# Editing a nanobody against a cyanobacterial carrier domain

The target is a carrier domain-containing protein from Cyanophyceae.

Target sequence: MTQLFEDNKSSEQSEQFTALKISTWLVSYMSDLLEIEPDEVDVETTFARFGLDSSAAVILTGDLGTWLGKEIEPTVMYDYPTIAKLAEYVAEES

Starting nanobody, numbered sequentially along the chain: EVQLLESGGGEVQPGGSLRLSCAASGFPIDIAIMSWYRQAPGKQREWVSYIKEDGSTKYAESVKGRFTISRDNAKNTLYLQMSSLRAEDTAVYYCAKERMGTYDPENPENVFVWGQGTLVTVKP

All structures and binding outcomes here are computed predictions, with no measurements behind them.

## 1. Lys52→Gln + Phe112→Arg

Carrying Lys52→Gln in the binder's CDR2 loop and Phe112→Arg in CDR3, the modelled complex appears far more stable than that of the starting design, which has no reliable placement on the target. Arg112 lies against target Asp32, forms a salt bridge with it, and hydrogen-bonds to the backbone of target Ser31 and Ile36. Gln52 makes no lasting contact. Arginine looks the likelier cause, though this variant cannot separate the edits. Both carry forward in the incumbent, the best design so far.

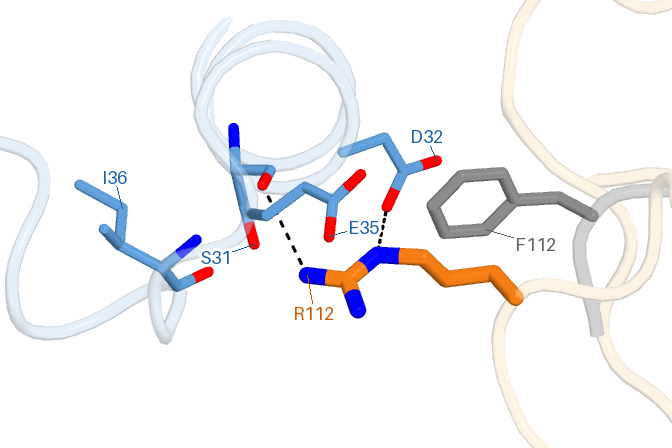
Phe112→Arg beside target Ser31, Asp32, Glu35 and Ile36, with the old side chain gray, the new one orange and target residues blue. In every panel, a dashed line is a polar contact in that particular model; the text follows the consensus of the predictions, so the two can differ.

## 2. Lys97→His + Met100→Tyr

The prediction for Lys97→His + Met100→Tyr, both in CDR3, is greatly impaired binding. In the incumbent, Lys97 forms a salt bridge with target Asp32. Met100 nestles among target Trp25, Ser28, Tyr29 and Asp32, and its backbone hydrogen-bonds to that aspartate. The variant has no dependable bound arrangement. Histidine is shorter than lysine and mostly neutral, while tyrosine is bulkier than methionine, so either could be responsible. Neither is kept.

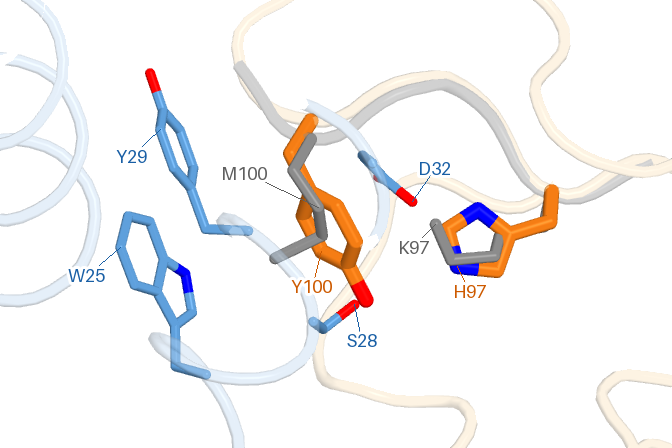
Lys97→His + Met100→Tyr laid onto the incumbent's pose, with target Trp25, Ser28, Tyr29 and Asp32.

## 3. Glu53→Ile

Glu53→Ile, in CDR2, seems to hurt predicted binding severely and is dropped. Glu53 rests against target Trp67, whereas isoleucine only grazes it. The binder shifts, and its Lys97 gains a hydrogen bond to target Ser28. Isoleucine branches right beside the backbone, which may keep it from lying along the tryptophan ring as glutamate does.

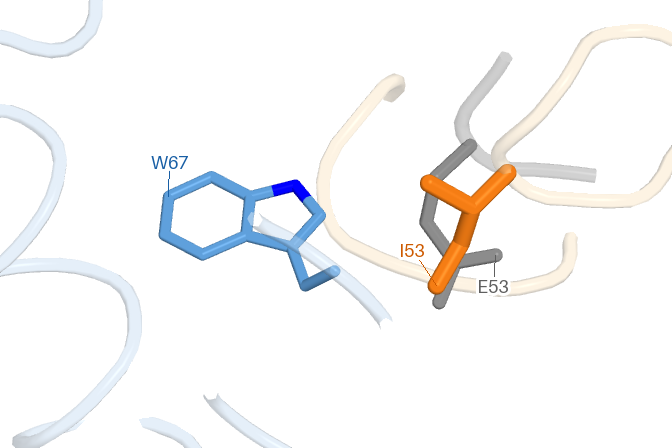
Glu53→Ile beside target Trp67.

## 4. Tyr103→Lys

The CDR3 variant Tyr103→Lys has higher predicted affinity than the incumbent and replaces it. Tyrosine's hydrogen bond to Asp63, on a target helix, becomes a salt bridge. A flexible, positively charged side chain probably complements that carboxylate better than a neutral hydroxyl does.

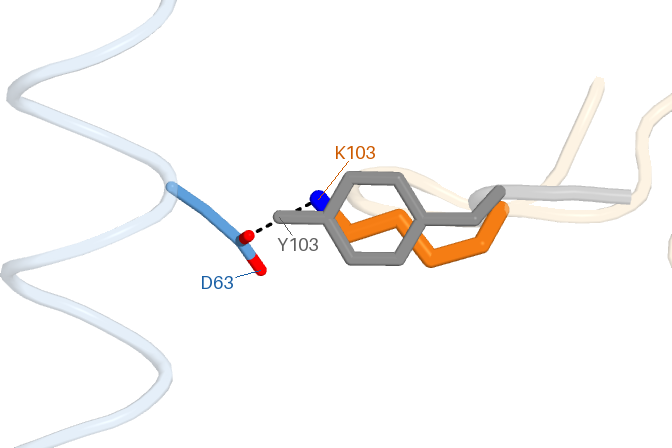
Tyr103→Lys beside target Asp63.

## 5. Arg99→Asn

Essentially no effect on affinity is expected from Arg99→Asn in CDR3. Arginine leans on target Asp32 and hydrogen-bonds to its backbone, while the shorter asparagine hardly reaches it. Those arginine contacts apparently bring little net benefit. With nothing gained, the incumbent stays.

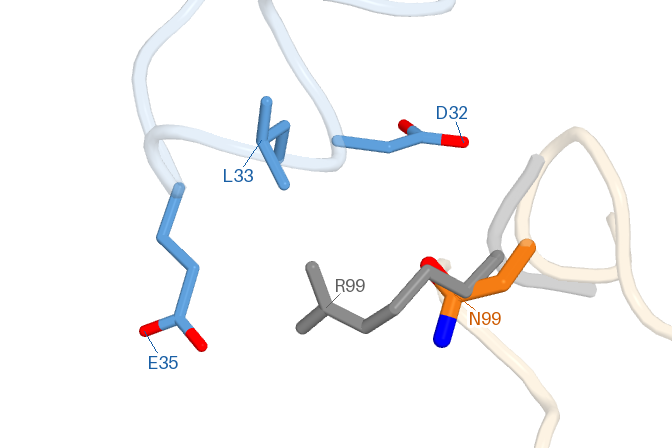
Arg99→Asn with target Asp32, Leu33 and Glu35.

## 6. Gln52→Lys

With Gln52→Lys restoring the original CDR2 residue, the modelled complex appears about as stable as the incumbent's. Neither side chain holds a consistent contact with the target. This reversal points to Arg112 as the source of the gain in variant 1. Gln52 remains in place.

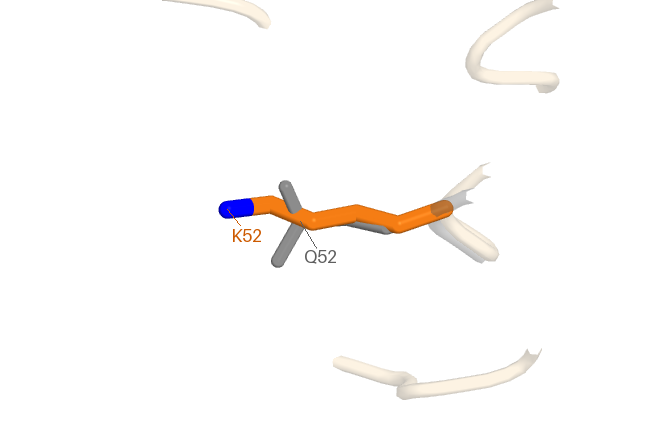
Gln52→Lys, with no target residue close enough to draw.

## 7. Glu53→Leu

For Glu53→Leu, the prediction is essentially unaltered binding, so the incumbent keeps glutamate. Leucine sits against target Trp67, as glutamate does. The negative charge therefore seems dispensable, and the contrast with isoleucine suggests that shape matters more: leucine branches one carbon farther from the backbone and preserves the contact.

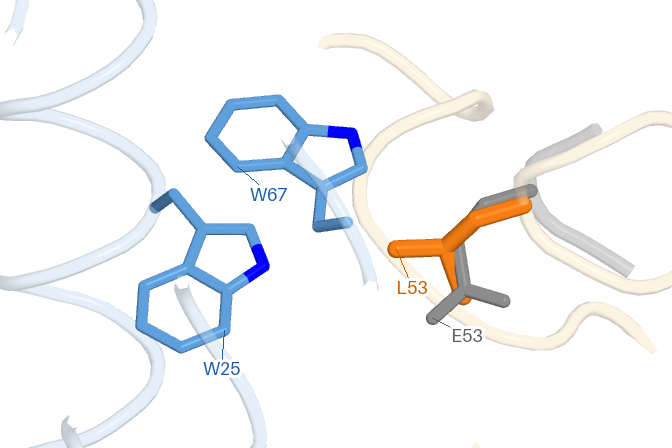
Glu53→Leu with target Trp25 and Trp67.

## 8. Ile31→Phe

Ile31→Phe, in CDR1, seems to hurt computed binding and is set aside. Isoleucine fits against target Lys21, Thr24 and Trp25. Phenylalanine keeps these neighbours and also reaches target Trp67, while binder Glu1 meets target Glu37.

However, binder Asp30 loses its salt bridge to target Lys21, and binder Glu53 and Arg99 lose their packing against target Trp67 and Asp32, respectively. The larger ring plausibly makes room for itself at the expense of more useful interactions.

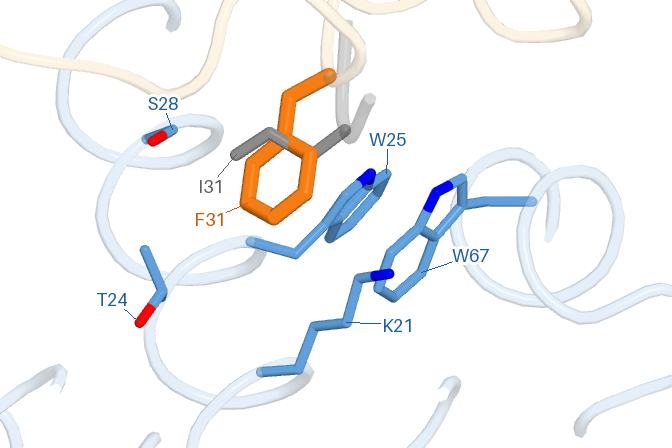
Ile31→Phe among target Lys21, Thr24, Trp25, Ser28 and Trp67.

## 9. Arg99→Tyr

Predicted affinity is higher for the Arg99→Tyr variant, which becomes the incumbent. Tyrosine gives up arginine's hydrogen bond to the backbone of target Asp32 but still lies against that residue. It also rests on target Glu35 and hydrogen-bonds to it, and binder Arg112 gains a salt bridge to the same glutamate. Drawing this target loop residue into the interface probably explains the gain, even though the edit removes a positive charge near an acidic surface.

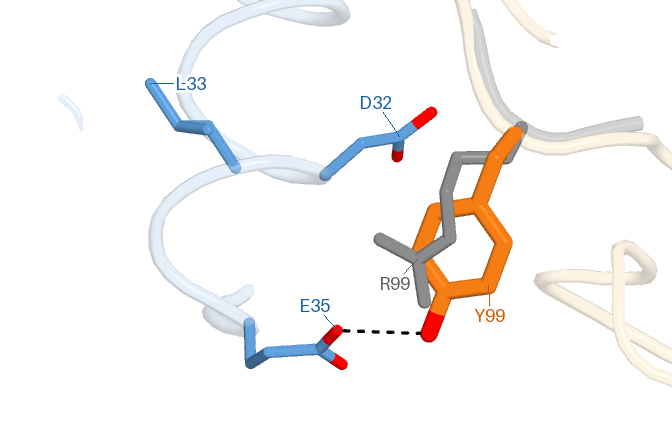
Arg99→Tyr with target Asp32, Leu33 and Glu35.

## 10. Met100→His

The expected effect of Met100→His on affinity is negligible, and methionine stays. Histidine retains the packing against target Trp25, Ser28, Tyr29 and Asp32, keeps the backbone hydrogen bond, and adds a hydrogen bond to target Ser28. The binder shifts, so that its Arg112 gains a hydrogen bond to target Ser31 while its Lys103 loses the salt bridge to target Asp63. Gains and losses may roughly cancel.

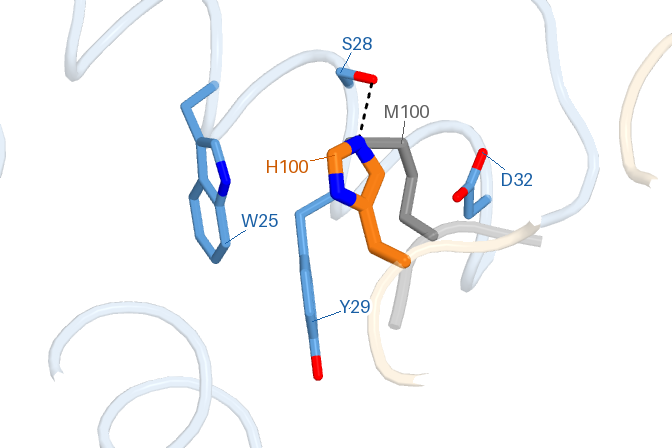
Met100→His among target Trp25, Ser28, Tyr29 and Asp32.

## 11. Pro28→Thr

Carrying Pro28→Thr in CDR1, the modelled complex appears less stable, so proline is retained. Proline sits against target Thr24, which the new threonine only brushes. A contact gained between binder Glu1 and target Glu37 does not compensate. The proline ring may both supply a compact packing surface and steady the loop.

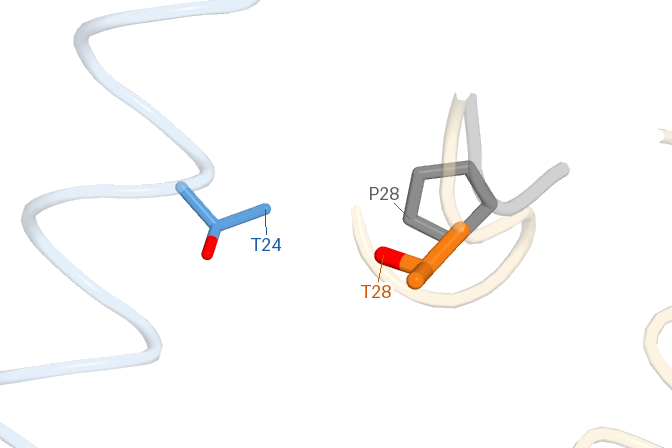
Pro28→Thr beside target Thr24.

## 12. Asp30→Gln + Tyr99→Arg

Asp30→Gln + Tyr99→Arg, in CDR1 and CDR3, is predicted to impair binding greatly, and neither edit is kept. Asp30 forms a salt bridge with target Lys21, whereas neutral glutamine finds no stable partner. Arg99 lacks tyrosine's contacts with target Glu35 and scarcely meets target Asp32. Binder Arg112 also loses its hydrogen bond to the backbone of target Ile36.

Undoing variant 9 probably explains part of the decline. Its size suggests that Asp30 matters too, although that edit is not tested alone.

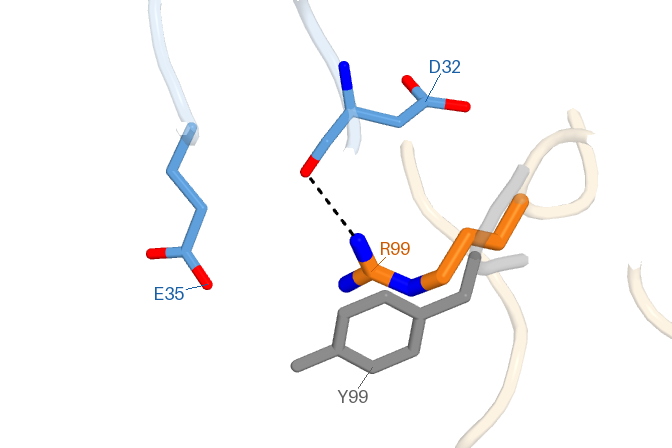
Tyr99→Arg with target Asp32 and Glu35.

## 13. Tyr99→Asp

Tyr99→Asp seems to hurt modelled binding badly and is rejected. Tyrosine's packing and hydrogen bond give way to a negative charge close to target Asp32. The binder shifts, and its Arg112 loses both the salt bridge to target Glu35 and the hydrogen bond to the backbone of target Ile36. Repulsion between the carboxylates is the likely trigger.

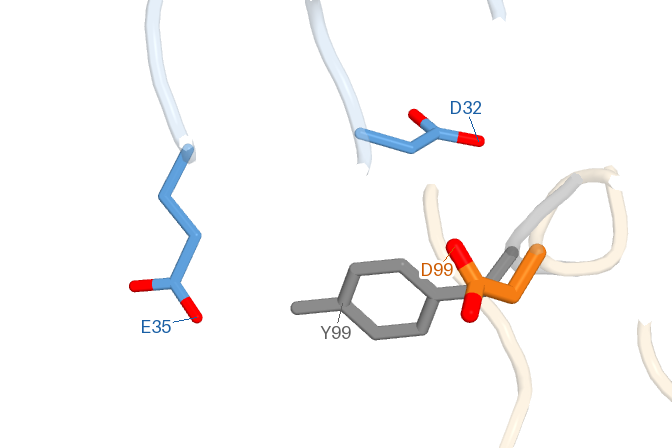
Tyr99→Asp with target Asp32 and Glu35.

## 14. Met100→Trp

The Met100→Trp variant has far lower predicted affinity than the incumbent and is discarded. Methionine fits against target Trp25, Ser28, Tyr29 and Asp32, but with tryptophan no convincing complex emerges. A site that accepts methionine or histidine may simply lack room for a rigid double ring.

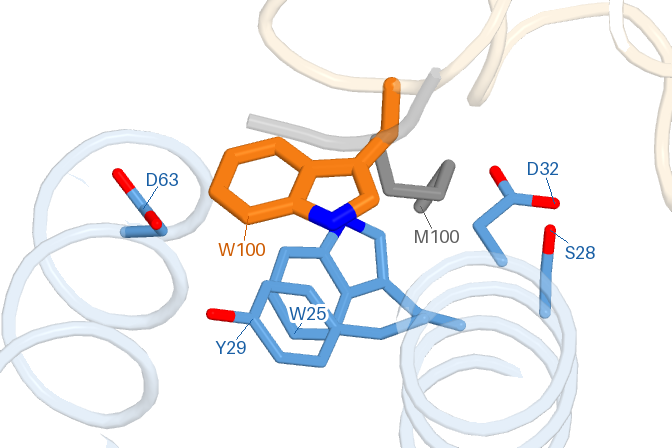
Met100→Trp with target Trp25, Ser28, Tyr29, Asp32 and Asp63.

## 15. Gly101→Arg

The expected effect of Gly101→Arg, in CDR3, is strongly detrimental, so glycine stays. Glycine only skims target Tyr29 and Asp63. Arginine presses against that tyrosine, but binder Lys103 loses its salt bridge to the aspartate. Variant 10 loses the same bridge without a net penalty, so this may not be the whole cause. The loop could also depend on glycine's small size or backbone freedom.

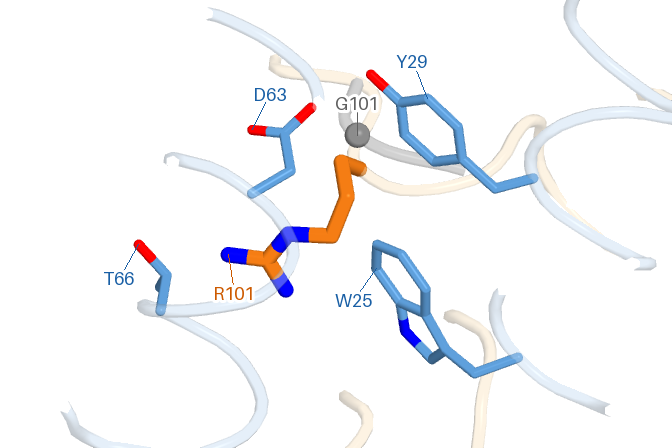
Gly101→Arg with target Trp25, Tyr29, Asp63 and Thr66.

## 16. Met100→Trp + Arg112→Tyr

With Met100→Trp + Arg112→Tyr, the computed complex appears far less stable, and the incumbent stands. The binder has no reliable placement once it gives up methionine's fit on the target helix and arginine's bonds to target Ser31, Asp32, Glu35 and Ile36. Tryptophan alone is similarly disruptive in variant 14, so tyrosine's own effect cannot be judged.

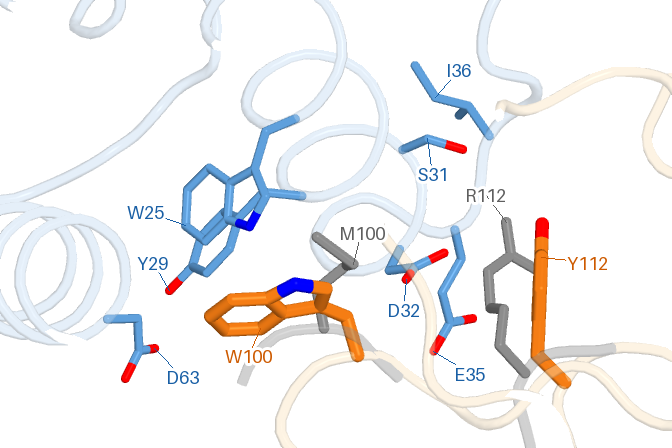
Met100→Trp + Arg112→Tyr with target Trp25, Tyr29, Ser31, Asp32, Glu35, Ile36 and Asp63.

## 17. Arg112→Lys

Arg112→Lys seems to hurt predicted binding and is not adopted. Lysine keeps the salt bridge to target Glu35, but loses the packing and salt bridge with target Asp32 and the hydrogen bonds to the backbone of target Ser31 and Ile36. Charge alone appears insufficient here. Arginine's broad guanidinium group can engage several acceptors across a span that lysine's amine cannot cover.

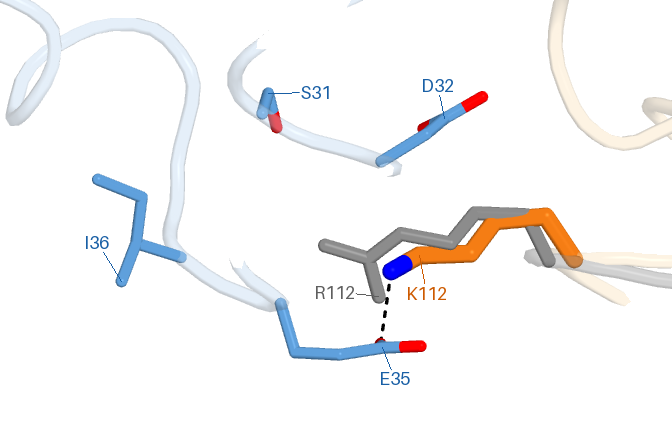
Arg112→Lys with target Ser31, Asp32, Glu35 and Ile36.

## 18. Met100→Ile

The prediction for Met100→Ile is greatly impaired binding, and methionine is kept. Isoleucine still meets target Trp25, Ser28 and Tyr29, and its backbone still hydrogen-bonds to target Asp32, but its packing against that aspartate disappears. Binder Glu1 gains a contact with target Glu37. These modest changes do not fully explain so large a loss, though a shorter side chain branched near the backbone may fit the helix poorly.

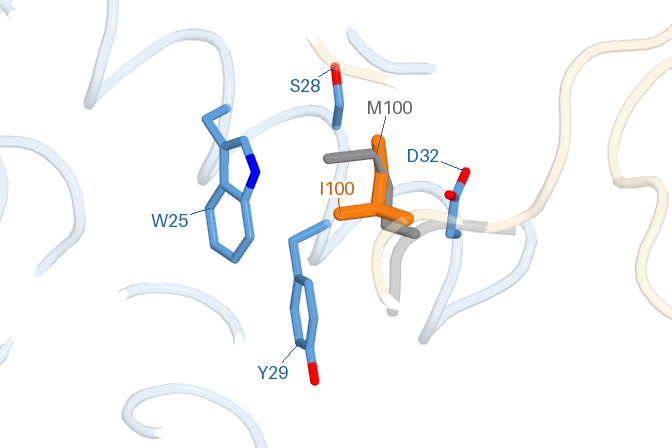
Met100→Ile among target Trp25, Ser28, Tyr29 and Asp32.

## The final design

The best design overall is variant 9, which carries Lys52→Gln + Arg99→Tyr + Tyr103→Lys + Phe112→Arg. Its interface is confidently modelled, and it is predicted to bind far better than the starting nanobody.

Final sequence: EVQLLESGGGEVQPGGSLRLSCAASGFPIDIAIMSWYRQAPGKQREWVSYIQEDGSTKYAESVKGRFTISRDNAKNTLYLQMSSLRAEDTAVYYCAKEYMGTKDPENPENVRVWGQGTLVTVKP

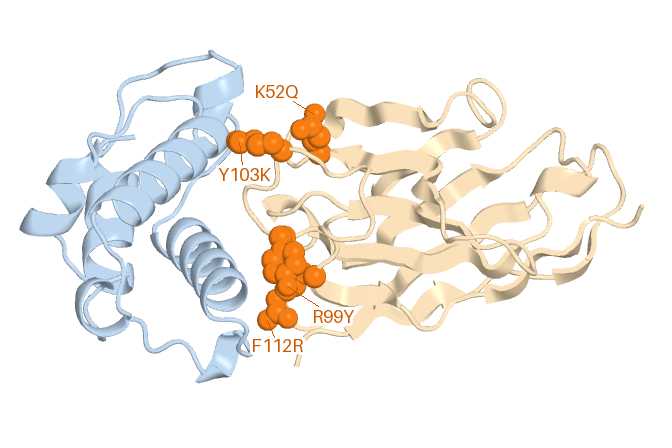
The whole final complex, with the target pale blue, the binder pale orange and side chains that differ from the start as orange spheres.

## What this target wants from a binder

The predictions favor a CDR3 that meets the target's acidic residues with well-placed positive charges: Lys97 at target Asp32, Lys103 at target Asp63, and Arg112 spanning target Asp32, Glu35 and the nearby backbone. At binder position 99 they favor tyrosine, which combines packing with a hydrogen bond to target Glu35. Position 100 suits flexible methionine against the target helix bearing Trp25 and Tyr29, with histidine tolerated, and position 101 does better as glycine than as arginine.

In CDR1, the favored design keeps compact Pro28 and Ile31 against the same helix, with Asp30 paired to target Lys21. In CDR2, glutamate or leucine at position 53 can rest on target Trp67, while lysine and glutamate's neutral counterpart, glutamine, serve equally at position 52.

The predictions argue against a negative charge at binder position 99, large rings such as phenylalanine at 31 or tryptophan at 100, isoleucine at 53 or 100, threonine at 28, and lysine as a substitute for Arg112.